The starting design is a 68-residue helical minibinder that lies against surface loops of the bacterial esterase YbdB, mainly through its second and third helices.

Target sequence: MTETDKPALLRHLNDLSRQTMLEWMGIEFIDVGEDFLLAKMPVRPQVHQPYGLLHGGASVALGESVGSTLSNHVLTDSGLMAVGTDITAHHLRPVFTGTVYCRAVLRRKGTSVHYTEMEVTDEKGRLVCAMSMGNMVVARKQAT

Starting binder: HLTLEELVEAISQLVEENNFAGGEALVAMVEDLAEEAKDDPELREEYEPMFQHILKRPQEMSAAQQQQ

Predicted complex (target, then binder):
């Protein structure tokens, strides 16, 4: 991917997030490459758990959003799409304010299955949540 | 002004009094952070506002309920 393609791609990915859970959570895609996708999300009351820390489920929603977006992005113009099948998470460090970053890396692009790893980090780059997910690759449904 | 260790104790007591789901895991996490910061002044300064934020959240809920 060239420098001229990246800004248009990021605008497209963020446009797809409008009027969805991603927009409500404040998820913004900020960098993309051949096998990775980076997003950020503000840690604010919408994503807090009852004690006022970043909800572990919000970390998982962020991770699944970034991981599935990457898994589908690499299938652009193939007639295929990726459907999430599983996600596993380990919550490692609390955060209560500021911004978190989620980086997804596609580790295996199989013909039938994608395997992706995602890490949520705080503003100091410390690991907040470590995740992995699978996506099943299927044919994109034709209009009927 | 409470130390991190005093804040952990206050958080533990608040969790026990309110029986919030996931409270034991929260107490374990803040205990680990306080131990990590034991001899690290920069970490102690970083973690203090987080622990105070945790401690205030149930109090803010109680105050809001009394206004009804």
């Amino acid at each position: 991917m060239t420098e001229t393609d990246k800004p248009a791609l990021l605008r497209h990915l963020n446009d797809l997030s409008r009027q969805t859970m991603l927009e409500w959570m404040g998820i913004e895609f900020i960098d993309v490459g051949e096998d990775f996708l980076l997003a950020k999300m503000p840690v604010r009351p919408q994503v807090h758990q009852p004690y006022g820390l970043l909800h572990g489920g919000a970390s998982v929603a962020l991770g699944e959003s970034v991981g599935s977006t990457l898994s589908n992005h690499v299938l652009t113009d193939s007639g295929l799409m990726a459907v999430g099948t599983d996600i596993t998470a380990h919550h490692l460090r609390p955060v209560f304010t500021g911004t978190v970053y989620c980086r997804a890396v596609l580790r295996r692009k199989g013909t039938s299955v994608h395997y992706t790893e995602m890490e949520v980090t705080d503003e100091k780059g410390r690991l907040v949540c470590a995740m992995s997910m699978g996506n099943m690759v299927v044919a994109r449904k034709q209009a009927t | 002004h409470l130390t991190l260790e005093e804040l952990v104790e206050a958080i533990s007591q608040l969790v026990e009094e309110n029986n919030f789901a996931g409270g034991e895991a929260l107490v374990a996490m803040v205990e680990d952070l306080a131990e990590e910061a034991k001899d690290d002044p920069e970490l102690r300064e970083e973690y203090e506002p987080m622990f105070q934020h945790i401690l205030k959240r149930p109090q803010e809920m109680s105050a809001a309920q009394q206004q009804q």

All structures and binding effects here are computed, and none is measured. The binder's Val15, Phe20, Leu26 and Arg57 gather around target Tyr51, which also hydrogen-bonds to the Phe20 backbone. Binder Met50 rests on target Leu53, Pro94 and Phe96, flanked by the binder's Met29, Leu33, His53 and Ile54. Binder Glu36, Glu46 and Tyr47 meet a basic patch made of target Arg93, Lys124 and Arg126.

Each mutant is built on the best design so far, which I'll call the reference, and compared with it. Replacements are always in the binder.

With Met50 to Phe, predicted binding goes down. Methionine lies across target Leu53, Pro94 and Phe96, whereas the mutant cannot be placed with confidence. A rigid ring probably fits poorly where a flexible chain can bend to the surface.

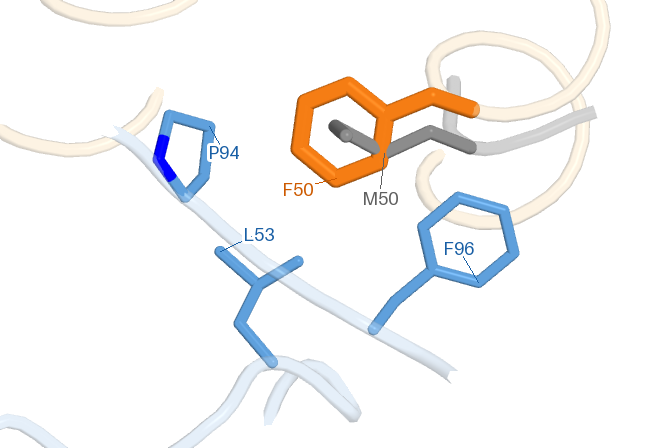
Met50 to Phe, with the old side chain in gray, the new one in orange, and target Leu53, Pro94 and Phe96 in blue. These views use one predicted model apiece and draw its polar contacts as dashes; the text follows the consensus of the predictions, so the two can differ.

On this prediction, Phe20 to Ile, Leu26 to Val and Ile54 to Ala together make binding about the same. Ile20 lacks the backbone hydrogen bond but touches target Pro50 and Tyr51. Ala54 gives up target Leu53, while Val26 picks it up and binder Pro58 reaches target Tyr51. The losses and gains may cancel.

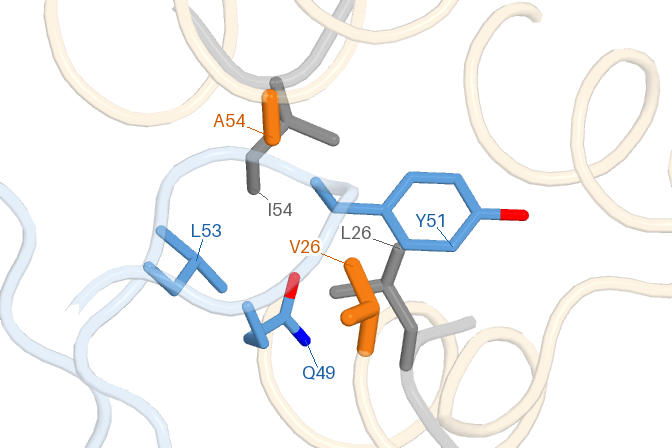
Leu26 to Val and Ile54 to Ala beside target Gln49, Tyr51 and Leu53.

His53 to Leu with Arg57 to Ile is flagged as a possible loss of predicted affinity. Histidine hydrogen-bonds to the backbone of target Gly52, and arginine lies along target Tyr51. The mutant has no reliable pose. Leucine cannot make that bond and isoleucine has less reach, so either could be responsible.

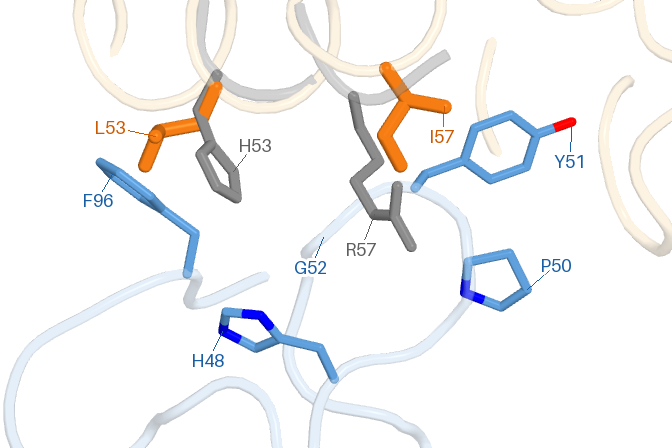
His53 to Leu and Arg57 to Ile, overlaid on the earlier design's pose, with target His48, Pro50, Tyr51, Gly52 and Phe96.

With Leu33 to Ile, Tyr47 to Lys and Arg57 to Lys, the modelled interaction suffers. The original residues touch target Pro94, Arg93 and Tyr51 respectively, and the mutant's placement is uncertain. One plausible cause is that Lys47 swaps a hydrogen-bond partner of Arg93 for a like charge.

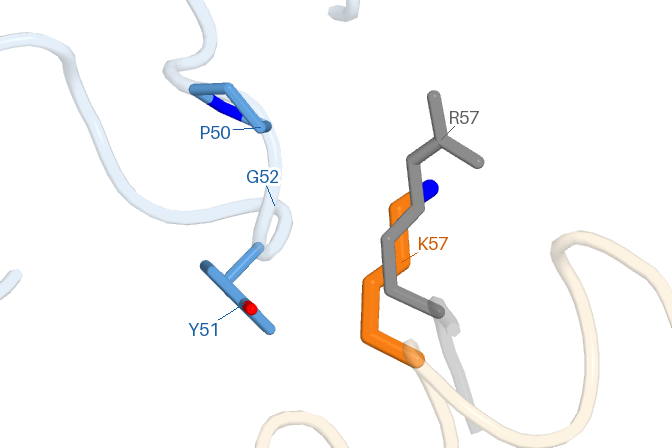
Arg57 to Lys near target Pro50, Tyr51 and Gly52.

Predicted binding by the mutant with Glu36 to Ala, Glu46 to Asp and Tyr47 to Asn trails the reference. No dependable pose emerges. Alanine cannot keep the salt bridge to target Arg93, and the shorter Asp46 and Asn47 may fall short of the basic patch.

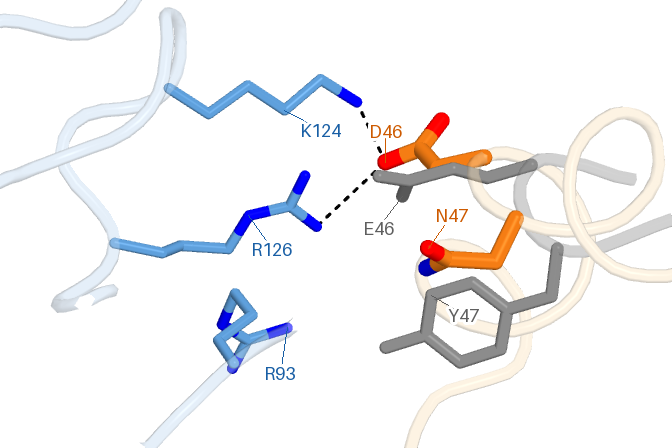
Glu46 to Asp and Tyr47 to Asn facing target Arg93, Lys124 and Arg126.

When Glu46 to Gln, Tyr47 to Gln and His53 to Thr are introduced, predicted binding is greatly weakened. The mutant's position is again unresolved. Gln46 lacks the charge that pairs with target Lys124 and Arg126, while the other replacements alter the partners of target Arg93 and Gly52. Their shares of the loss cannot be separated.

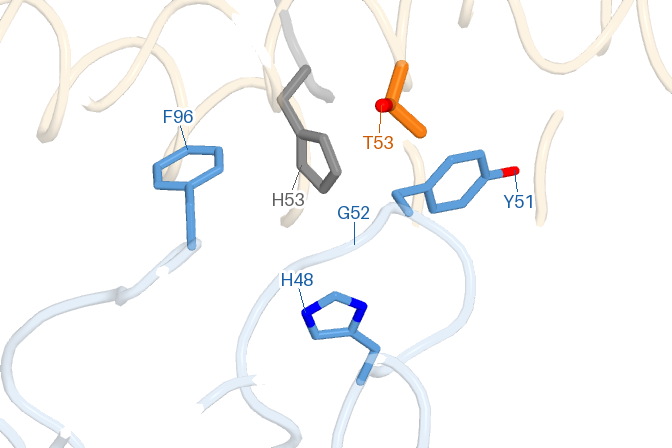
His53 to Thr among target His48, Tyr51, Gly52 and Phe96.

With Glu31 to Arg and Pro49 to Glu, predicted binding goes up. Position 31 has no lasting target contact either way. Pro49 only grazes target Phe96, whereas Glu49 lies against the ring, and removing a proline may also steady helix 3. Neither replacement is tested alone, and both enter the reference.

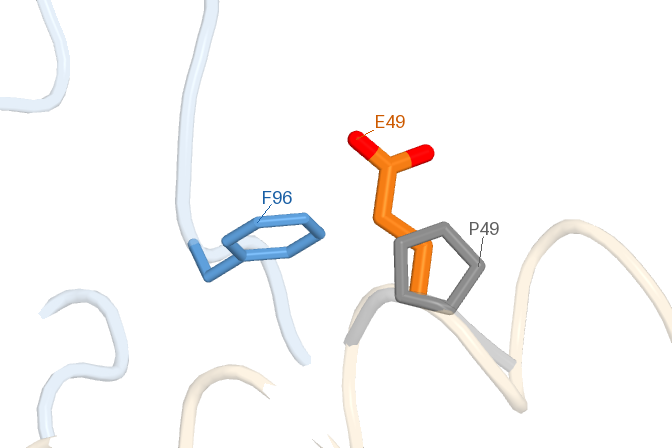
Pro49 to Glu next to target Phe96.

Ala21 to Pro is predicted to make binding essentially no different. Either residue in this loop only brushes target Tyr51, and binder Val15 loses its contact with that ring at no apparent cost. The reference keeps alanine.

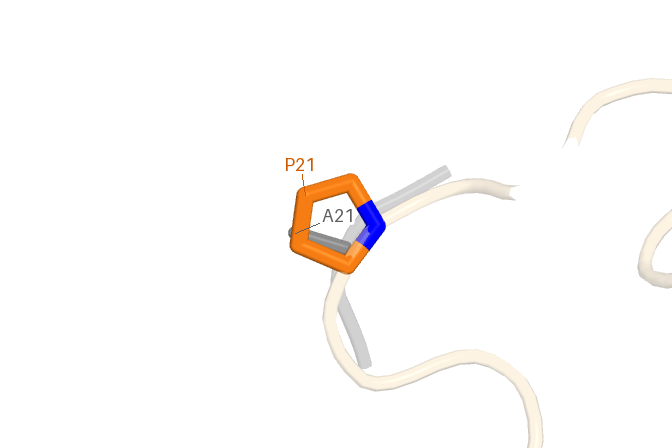
Ala21 to Pro, with no target residue close enough to be drawn.

Pro58 to Ala is flagged for a large gain in predicted affinity. Neither residue holds a steady target contact, so the effect looks indirect: proline disrupts helical hydrogen bonding, and alanine may let helix 3 settle. Binder Arg57 now hydrogen-bonds to the backbone of target Pro50, the Ala21 backbone bonds to target Tyr51, and Met29 reaches target Leu53, though Val15 leaves Tyr51. This becomes the reference.

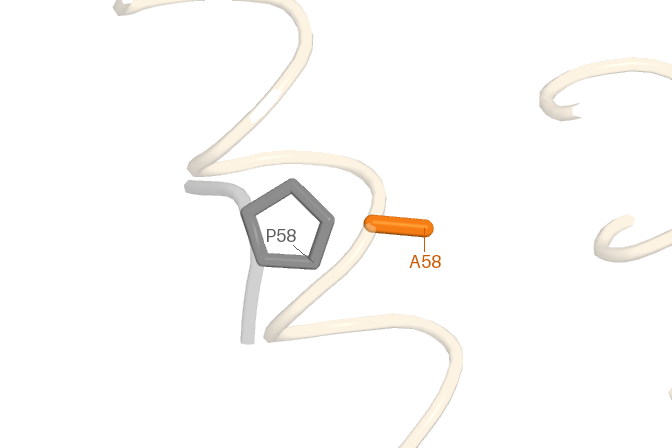
Pro58 to Ala, with no target residue within drawing range.

With Gly23 to Tyr, the computed interaction is about unaffected. Like glycine, the tyrosine merely skims target Tyr51, so its bulk seems to find little to cover. It is not kept.

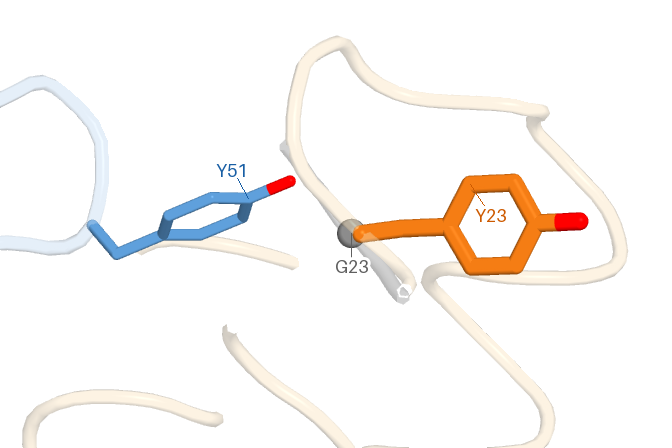
Gly23 to Tyr near target Tyr51.

The mutant with Phe20 to Thr, Leu43 to Tyr and Arg57 to Ala falls behind the reference in predicted binding. Thr20 trades packing on target Tyr51 for a hydrogen bond, and position 43 stays marginal to target Arg126. Ala57 still touches Tyr51 but loses the bond to target Pro50, and binder Ala21 loses its own to Tyr51. New packing on that ring by binder Val15 and Ala58 apparently does not compensate.

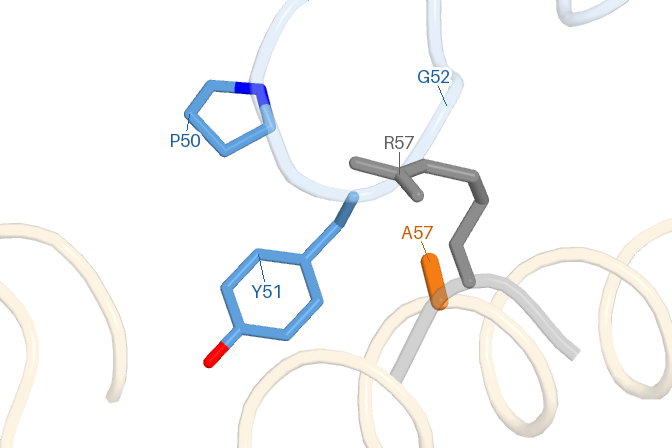
Arg57 to Ala beside target Pro50, Tyr51 and Gly52.

Introducing Phe20 to Arg, Leu26 to Tyr and Glu49 to Gln sharply weakens predicted binding. Tyr26 stays on target Tyr51, but Arg20 hardly reaches it and Gln49 slips from target Phe96. Binder Val15 and Ala58 gain Tyr51, while Ala21 loses its hydrogen bond and Met29 leaves target Pro94. Added polarity around Tyr51 may contribute.

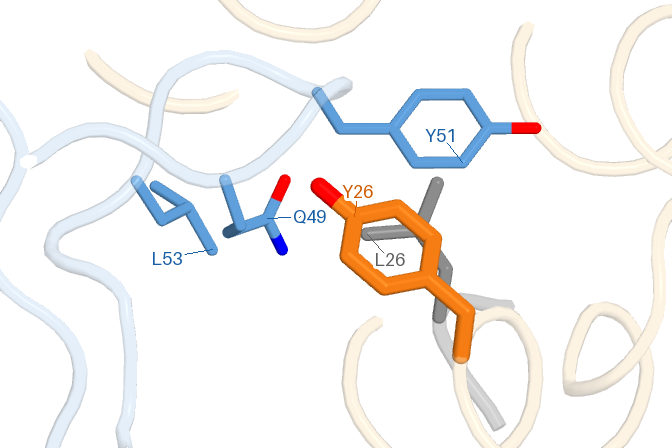
Leu26 to Tyr with target Gln49, Tyr51 and Leu53.

With Met50 to Ile, predicted binding goes far down. Isoleucine keeps target Phe96 but misses Leu53 and Pro94. Binder Met29 also leaves Pro94, and Glu36 loses its salt bridge to target Arg93. Since phenylalanine fares poorly too, the site seems to need methionine's long, unbranched shape as well as its hydrophobicity.

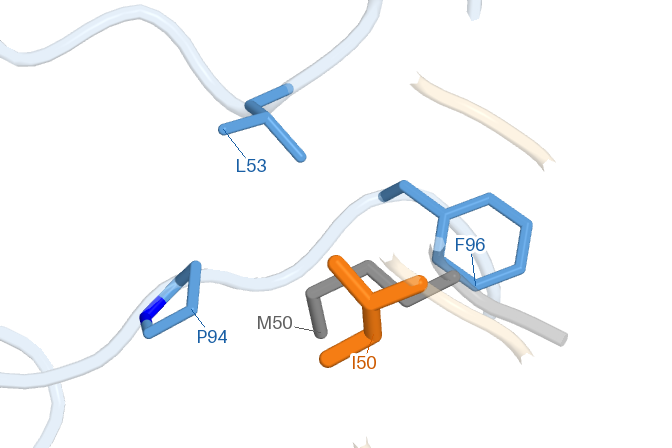
Met50 to Ile against target Leu53, Pro94 and Phe96.

On this prediction, Leu26 to Phe leaves binding much as it is. The ring adds target Leu53 to the Tyr51 contact, and binder Val15 returns to Tyr51, but Ala21's hydrogen bond and Met29's contact with target Pro94 go. It looks like an even trade, and leucine stays.

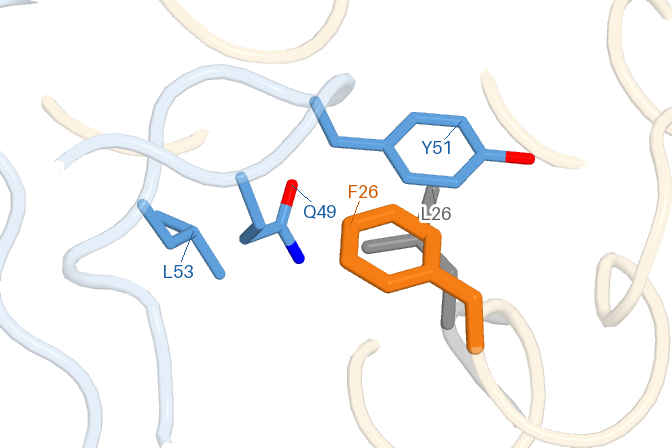
Leu26 to Phe with target Gln49, Tyr51 and Leu53.

Leu26 to Val is flagged as likely neutral for predicted affinity. The smaller side chain still sits on target Tyr51, suggesting that this position accepts hydrophobic residues of several sizes. The reference is unchanged.

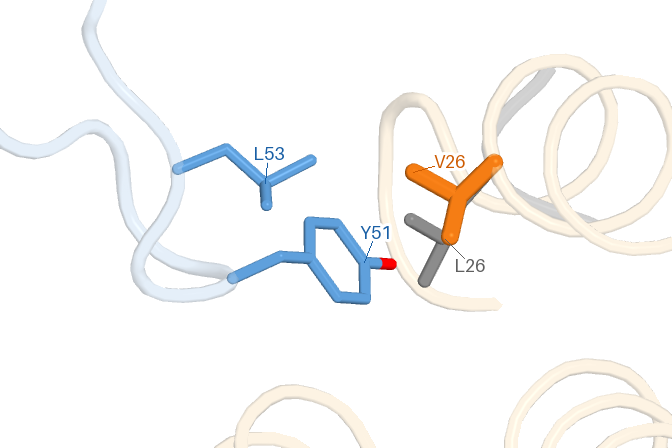
Leu26 to Val beside target Tyr51 and Leu53.

With His53 to Gly, the modelled interaction suffers. The hydrogen bond to target Gly52 disappears, along with the packing on Gly52 and Phe96, leaving only glancing contact with target Tyr51 and Phe96. This isolates the histidine's value, although glycine may also loosen the helix.

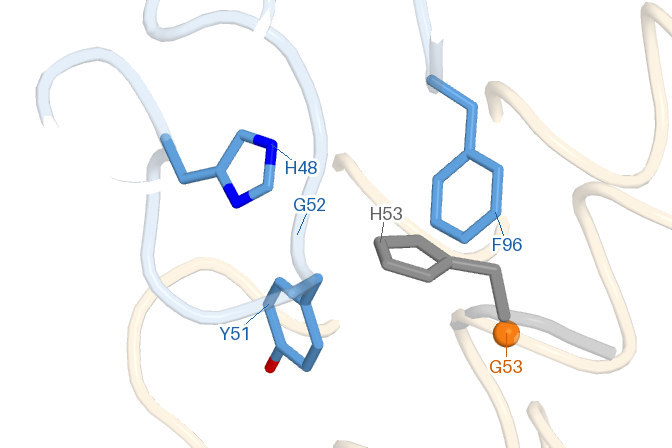
His53 to Gly among target His48, Tyr51, Gly52 and Phe96.

Predicted binding by the mutant with Phe20 to Leu, Ala21 to Pro and Leu26 to Ile surpasses the reference. Leu20 draws back from target Tyr51, Pro21 keeps the backbone hydrogen bond, and Ile26 keeps its packing. Binder Ile54 and Ala58 now close on the ring too. Pro21 alone was neutral in an earlier background, so the gain may come from repacking as a group. All three are carried forward.

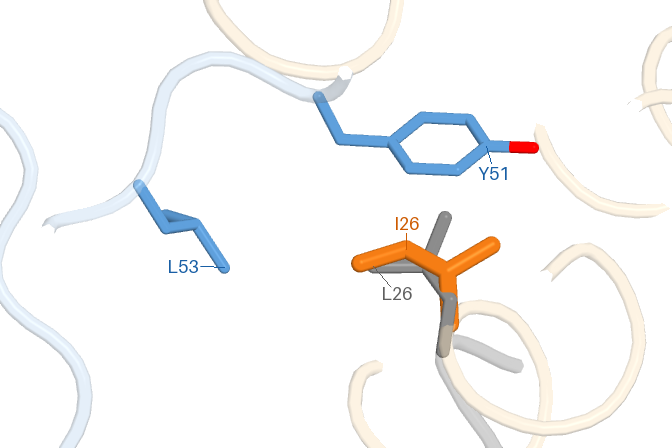
Leu26 to Ile beside target Tyr51 and Leu53.

When Leu20 to Val is introduced, predicted binding is weakened. Valine actually sits more firmly on target Tyr51 than leucine does, so the contacts do not explain the loss. Leucine stays.

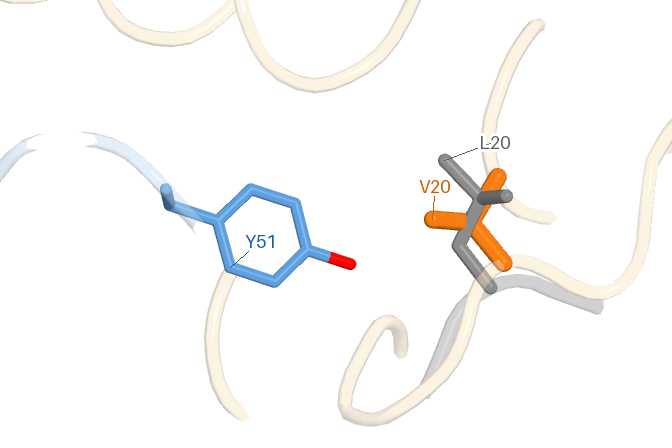
Leu20 to Val next to target Tyr51.

The best design overall carries Phe20 to Leu, Ala21 to Pro, Leu26 to Ile, Glu31 to Arg, Pro49 to Glu and Pro58 to Ala. It is predicted to bind far better than the start, with a confidently modelled interface.

Final binder: HLTLEELVEAISQLVEENNLPGGEAIVAMVRDLAEEAKDDPELREEYEEMFQHILKRAQEMSAAQQQQ

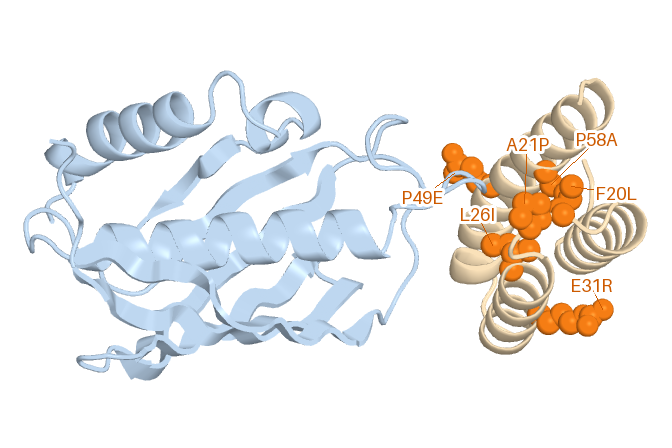
The final complex, with the target in pale blue, the binder in pale orange and the side chains that differ from the start as orange spheres.

The predictions favor a binder that encloses target Tyr51. Here that means Ile26, Ile54, Arg57, Ala58 and Met61 against the ring, with a backbone hydrogen bond from position 21. Position 26 tolerates a range of hydrophobic sizes, while position 20 does better with leucine than valine. Across target Leu53, Pro94 and Phe96, they favor a flexible methionine at binder position 50, supported by Met29, Leu33 and Glu49.

Among the polar contacts, they favor binder His53 for the target Gly52 backbone and Arg57 for the Pro50 backbone. They also favor Glu36 and Tyr47 for target Arg93, and Glu46 for Lys124 and Arg126, although only His53 among these is tested on its own. What they disfavor is a ring or branched side chain at binder position 50, stripping or shortening the polar partners as a group, and proline in helix 3, most clearly at position 58.